Designing a minibinder for a copper-binding protein from Pseudomonadota

The binder covers a patch of strands and loops on a copper-binding protein from Pseudomonadota, where a methionine-rich stretch lies beside a turn containing glycines. It is a 90-residue helical protein that meets this surface with its third and fourth helices and the loop between them. Every structure and outcome here is a computed estimate, not a measurement.

Target sequence: MKLFTHLLVASAFAAGSLLPISSFAQAATEHDHSHASAASAASLTEGEVKKVDQESSKVTLKHGEIKHLDMPGMTMVFTARDKDLLATVKPGDKIKFMAVSEGGKLIVTDIQPIR

Starting binder sequence: SLLLRIGSEIVTELIKRKDFDLARETMVTTIRALMRQSLRRARYAVKQFLRLLFGYLAKQPPPPPKAQEAAEALLKASEEIRAAERAAHN

The two are predicted to dock like this:
């Protein structure tokens, strides 16, 4: 409880998160994308929209298991890759969606309504 | 490993106290220390910490913002471990 002083800086990954241009342009996404794309292309996840925040492009989804991310069913906040994905969703909507993890962020890349 | 067991006990207590900033820092620090020893142990640590945090988040809709941030830090650490494993594939 008294030993938490300066390890905080290293644990924040500040240097790593401050490399958005290099990280986005580098092969790290390509490597994981190559391996995951065949398996994840067939899997959409069902979820219920709990909250939409257009200003930050964020949506809170109560979703089922997301196998390609090893996530159990839970409620989490996702960032929409394109704000237009959120233009037609409202709280209470049931959807199918595709999500990926990039740099630790949960990103929704596609949304399809159910019903 | 002893480092993971101690880290997990600290993180469990911090999650109970809802100190997600310190829980995040503890988890990341533990993972980084384990990465210097063994990438396999570090990957196992990420799984264990995600299990702890996802268990909490599944019971807490909507998720507390700082708890979500801690989960995102773990997911980022997972990506870094996978990248390090590829680089060390010699």

All edits are made in the binder. Each design is built on and compared with the template, meaning the best design so far, which at first is the starting binder.

1. Q: Would you expect Q68N to destabilise the binder–target complex? A: Yes, the complex is predicted to be less stable, so the template stays. Gln68, on binder helix 4, lies against target Met76 and Val77 and hydrogen-bonds to the Val77 backbone. Asn68 only grazes these residues and loses the bond. The binder resettles, moving its Pro63 from target Thr75 to Val77. Asparagine has the same amide but is one carbon shorter, which probably leaves the backbone out of reach.

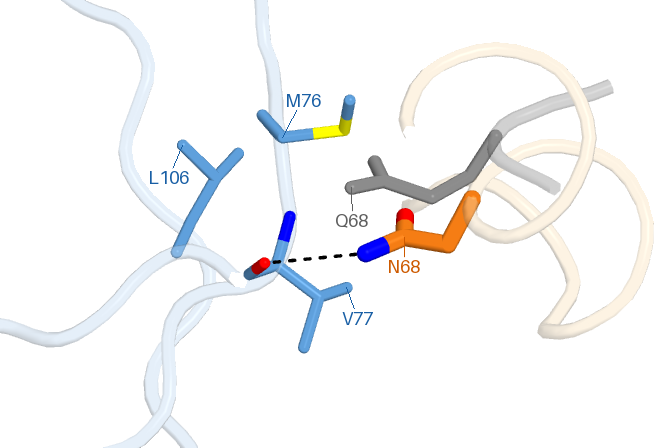
Q68N beside target Met76, Val77 and Leu106, with the old side chain in gray, the new one in orange and target residues in blue. In every panel, a dashed line is a polar contact in that particular model; the text goes by what most predictions agree on, which may be fewer bonds.

2. Q: Would E25T+K76T help or hurt the interaction with the target? A: Hurt, by prediction, and neither edit is kept. Position 25, on helix 2, has no lasting target contact either way. On helix 4, Lys76 rests against target Gly103, whereas Thr76 hydrogen-bonds to the backbone of Gly103 and Gly104. The binder moves, bringing its Leu50 onto target Met74, but its Glu79 loses both its packing and its hydrogen bond with Gly103. That loss may outweigh the gains, though neither edit can be blamed alone.

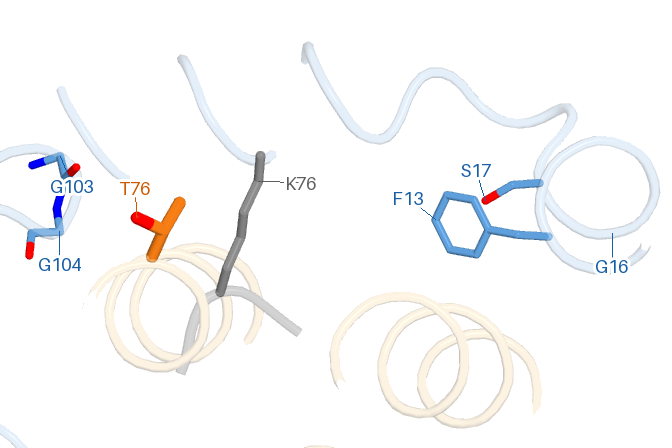
K76T with nearby target residues, including Gly103 and Gly104.

3. Q: Up, down, or flat: predicted binding after R32K+A77E? A: About flat, so the template stands. Positions 32, on helix 2, and 77, on helix 4, stay clear of the target before and after. As the binder adjusts, its Glu79 gains a hydrogen bond to the backbone of target Glu102, and its Pro63 leaves target Thr75. These indirect changes may roughly cancel.

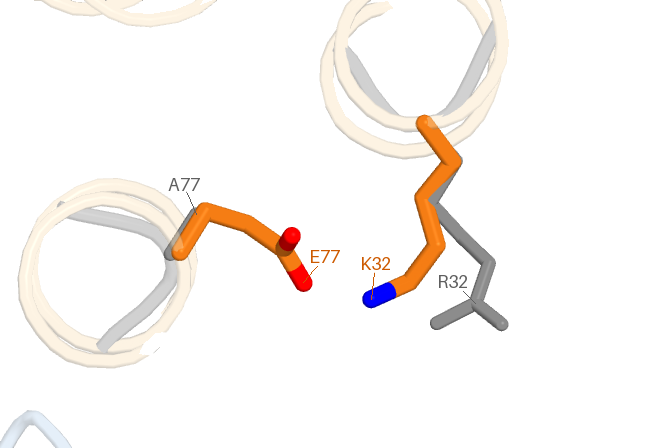
R32K+A77E, with no target residue close enough to draw.

4. Q: Is Q68E likely to destabilise the complex? A: Yes, severely in the prediction, and it is dropped. The model finds no reliable placement for this binder, so there are no new contacts to read. Glutamate has nearly the shape of Gln68, but it is charged and cannot donate a hydrogen bond. A plausible inference is that the backbone of target Val77 needs the donor that glutamine supplies.

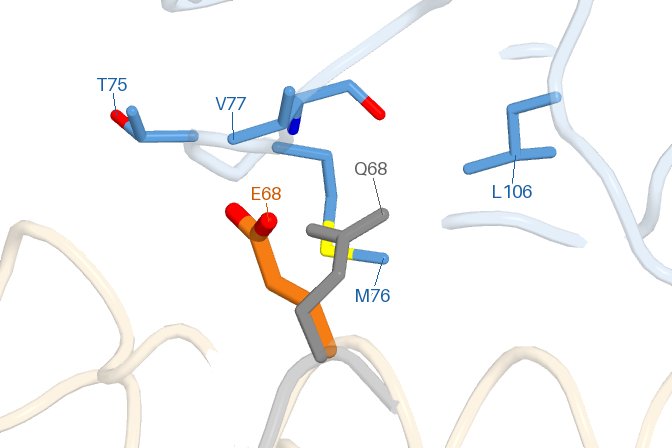
Q68E laid onto the template's pose, near target Thr75, Met76, Val77 and Leu106.

5. Q: Does Q68A help or hurt the interaction? A: It is predicted to hurt badly, and Gln68 stays. Ala68 just brushes target Met76, the packing and hydrogen bond with Val77 vanish, and the binder changes position. Taken with asparagine and glutamate, this suggests that the site needs both glutamine's length and its amide.

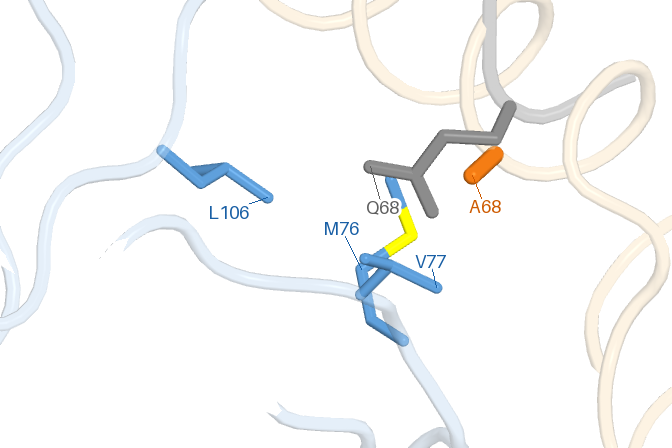
Q68A near target Met76, Val77 and Leu106.

6. Q: Up, down, or flat: modelled binding after E72L? A: Far down, leaving the template unchanged. Glu72, on helix 4, sits against target Gly104, while Leu72 contacts Leu106 instead. The binder reorients, and although its Leu57 picks up target Met74, its Lys76 and Glu79 stop packing against Gly103. Pairing two leucines sounds attractive, but here it seems to draw the helix off the glycine turn.

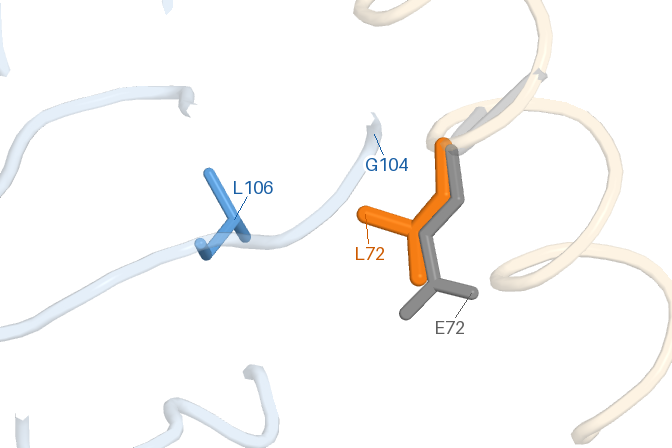
E72L near target Gly104 and Leu106.

7. Q: Would you expect E25R to destabilise the complex? A: No, the complex is likely stabilised, and this design becomes the template. The edit reverses a charge on helix 2, and the binder sits somewhat differently. Neither Glu25 nor Arg25 touches the target consistently, so the contacts do not explain the gain.

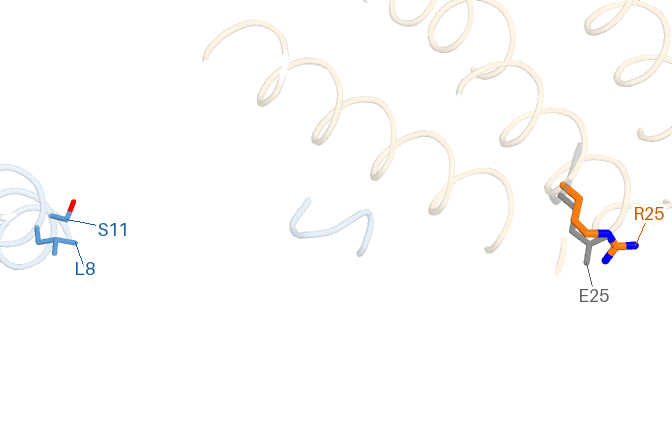
E25R with target Leu8 and Ser11.

8. Q: Would L50K help or hurt the interaction with the target? A: Help, by a large predicted margin, and the template now carries Lys50 along with Arg25. Leu50, on helix 3, makes no persistent target contact. Lys50 lies along target Asp70, forms a salt bridge with it and hydrogen-bonds to the backbone of Leu69. In the adjusted complex, binder Phe54 also reaches Asp70, and binder Glu79 fits against target Ser101. A long, flexible side chain with a positive tip appears well suited to this loop's carboxylate and backbone oxygen.

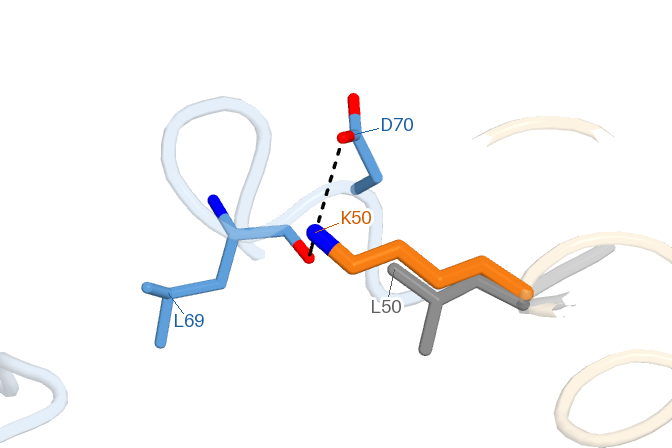
L50K beside target Leu69 and Asp70.

9. Q: Up, down, or flat: expected binding after R24E+R82E? A: Essentially flat, and the edits are not carried forward. Position 24, on helix 2, is out of contact in both designs. Arg82, on helix 4, only skims target His68, and Glu82 gives up that touch. The binder moves, but these peripheral arginines seem to contribute little.

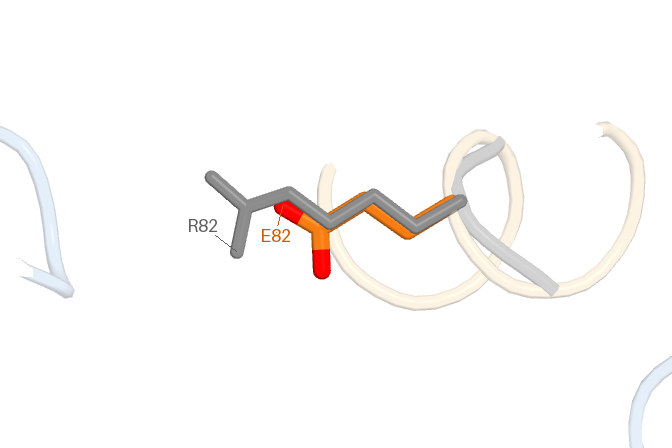
R24E+R82E in a close-up of position 82, with no target residue in range.

10. Q: Should P62E+L75H destabilise the complex? A: No, it is predicted to be more stable, and both edits enter the template. In the binder's loop between helices 3 and 4, Pro62 has no regular partner, whereas Glu62 forms a salt bridge with target Lys51. On helix 4, Leu75 contacts target Leu69, Gly104 and Leu106, and the His75 ring keeps these while adding Met71 and Ser101. Either the charge pair or the broader packing could be responsible, and this design alone cannot separate them.

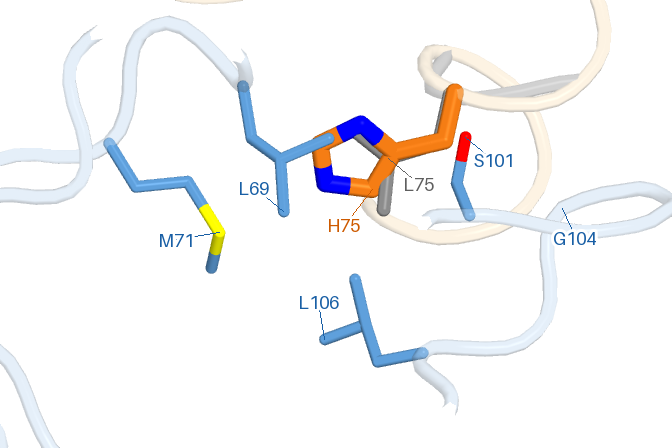
L75H among target Leu69, Met71, Ser101, Gly104 and Leu106.

11. Q: Does Q68F+H75W help or hurt the interaction? A: It hurts greatly in the model, so the template is retained. Phe68 still lies against target Met76 and Val77 but cannot make glutamine's hydrogen bond. Trp75 keeps the histidine's partners except for its manner of meeting Leu69, now a backbone hydrogen bond, and adds target Met76. The binder is displaced: its Lys50 loses the bond to Leu69, its Glu62 loses target Lys51, and its Pro63 leaves Met76. The larger rings may crowd the interface, but the missing Val77 bond could also account for the drop.

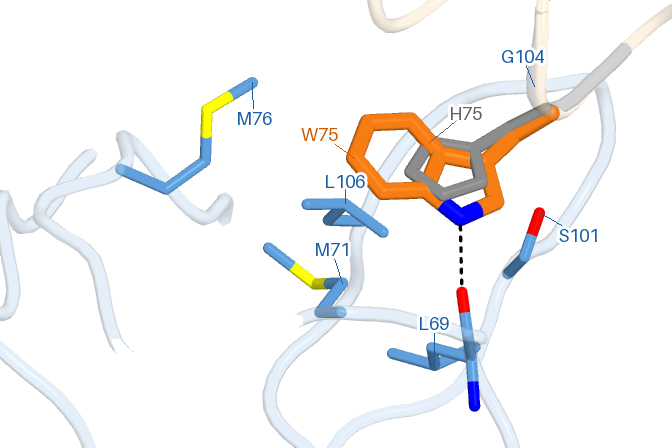
H75W among target Leu69, Met71, Met76, Ser101, Gly104 and Leu106.

12. Q: Up, down, or flat: predicted binding after F54I? A: Sharply down, and Phe54 stays. From helix 3, its ring spans target Asp70, Met71, Pro72 and Met74, while Ile54 reaches only Pro72 and Met74. Binder Lys50 also loses its packing and salt bridge with Asp70, and His75 loses target Ser101. Both side chains are hydrophobic, so shape probably matters: a broad, flat ring covers this loop and may steady the neighbouring contacts.

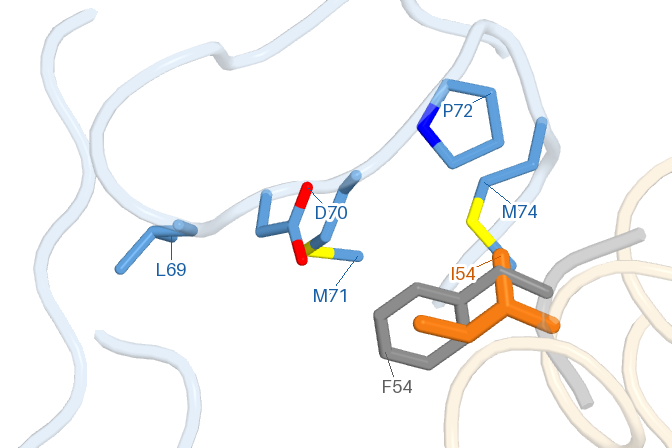
F54I beside target Leu69, Asp70, Met71, Pro72 and Met74.

13. Q: Would you expect H75L to destabilise the complex? A: No, complex stability likely stays about the same, and the template keeps His75. The binder resettles with the restored leucine touching target Gly104 and Leu106 but not Leu69, Met71 or Ser101. Shedding those contacts costs little, which suggests that the gain in design 10 comes mainly from Glu62.

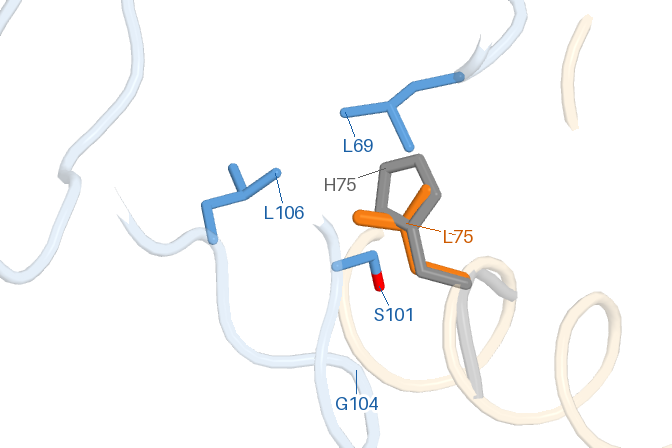
H75L near target Leu69, Ser101, Gly104 and Leu106.

14. Q: Would Q60L+K76L help or hurt the interaction? A: Neither, really, according to the prediction, and they are left out. In the binder's loop, position 60 only brushes target Thr75 as glutamine or leucine. Leu76 rests against target Gly103 as Lys76 does, and binder Glu72 gains a contact with target Lys105. Position 76 may therefore act through its hydrocarbon portion rather than its charge.

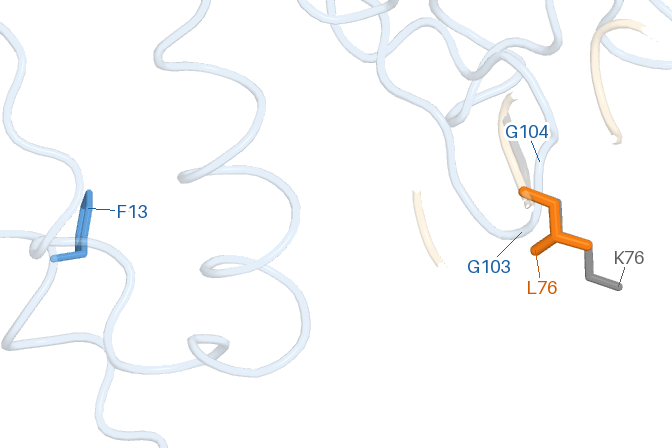
K76L with target Phe13, Gly103 and Gly104.

15. Q: Up, down, or flat: computed binding after S8N? A: Roughly flat, so Ser8 remains. This position on helix 1 has no sustained target contact with either side chain, which probably explains why exchanging small polar residues matters so little.

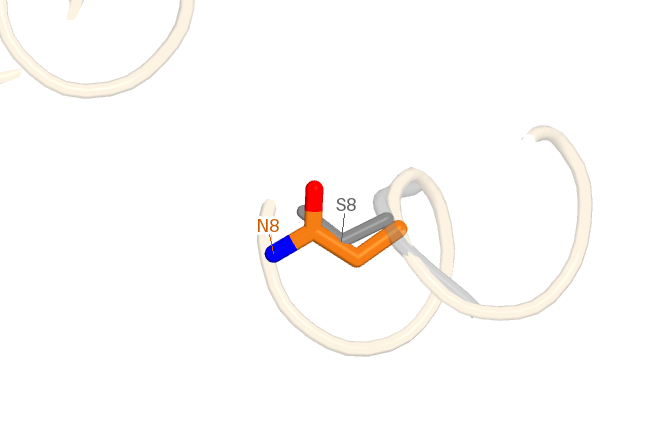
S8N, with no target residue near enough to show.

16. Q: Is E80R likely to destabilise the complex? A: No, predicted stability hardly changes, and the template holds. Position 80 on helix 4 adjoins the well-connected Glu79, yet neither Glu80 nor Arg80 engages the target. The same charge reversal helps at position 25, so added positive charge alone does not seem to be enough.

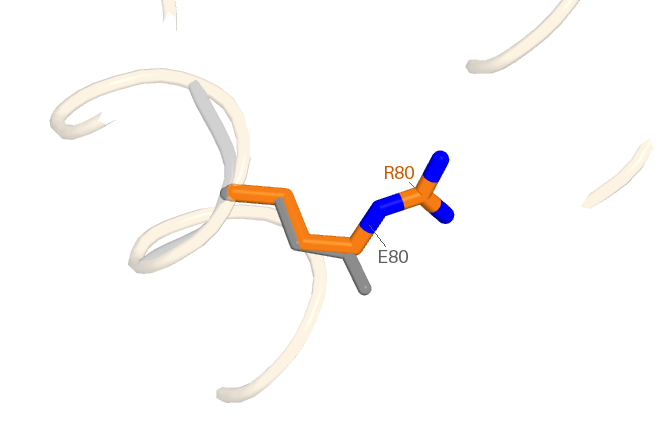
E80R, with no target residue within drawing distance.

The best overall is design 10, carrying E25R+L50K+P62E+L75H. It is predicted to bind far better than the starting binder, and its interface is modelled with confidence.

Final binder sequence: SLLLRIGSEIVTELIKRKDFDLARRTMVTTIRALMRQSLRRARYAVKQFKRLLFGYLAKQPEPPPKAQEAAEALHKASEEIRAAERAAHN

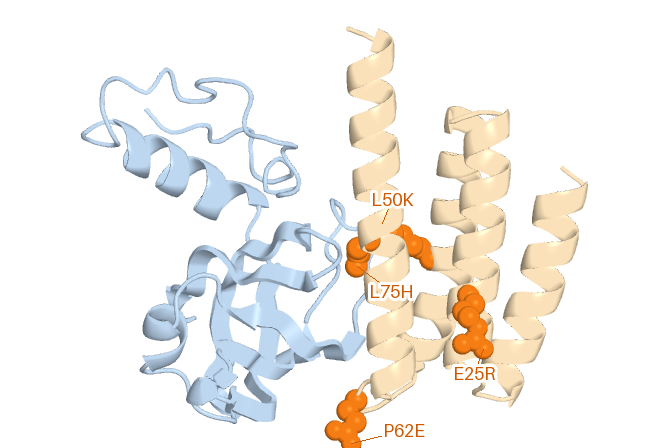
The whole final complex, with the target in pale blue, the binder in pale orange and the side chains that differ from the start as orange spheres.

The predictions favor a binder that covers the target's methionines and anchors itself with well-placed polar groups. Binder position 54 wants a broad aromatic ring over target Asp70 to Met74, with Leu57 and Pro63 extending the hydrophobic cover to Met76. Position 68 wants glutamine, long enough to bond to the target's Val77 backbone. Along the target's Ser101 to Leu106 turn, binder Glu79 supplies hydrogen bonds, Glu72 meets Gly104 and pairs with Lys105, and position 75 accepts histidine or leucine.

The predictions also favor matched charges at the edges: lysine at binder position 50, joined by Lys47, facing target Asp70, and probably glutamate at 62 facing target Lys51. Arg25 is favored without a visible reason. Avoid shortening or charging Gln68, replacing Phe54 with isoleucine, putting leucine at 72, or placing bulky aromatics at 68 and 75 together. Be wary, too, of any new contact that pulls binder Glu79 off target Gly103.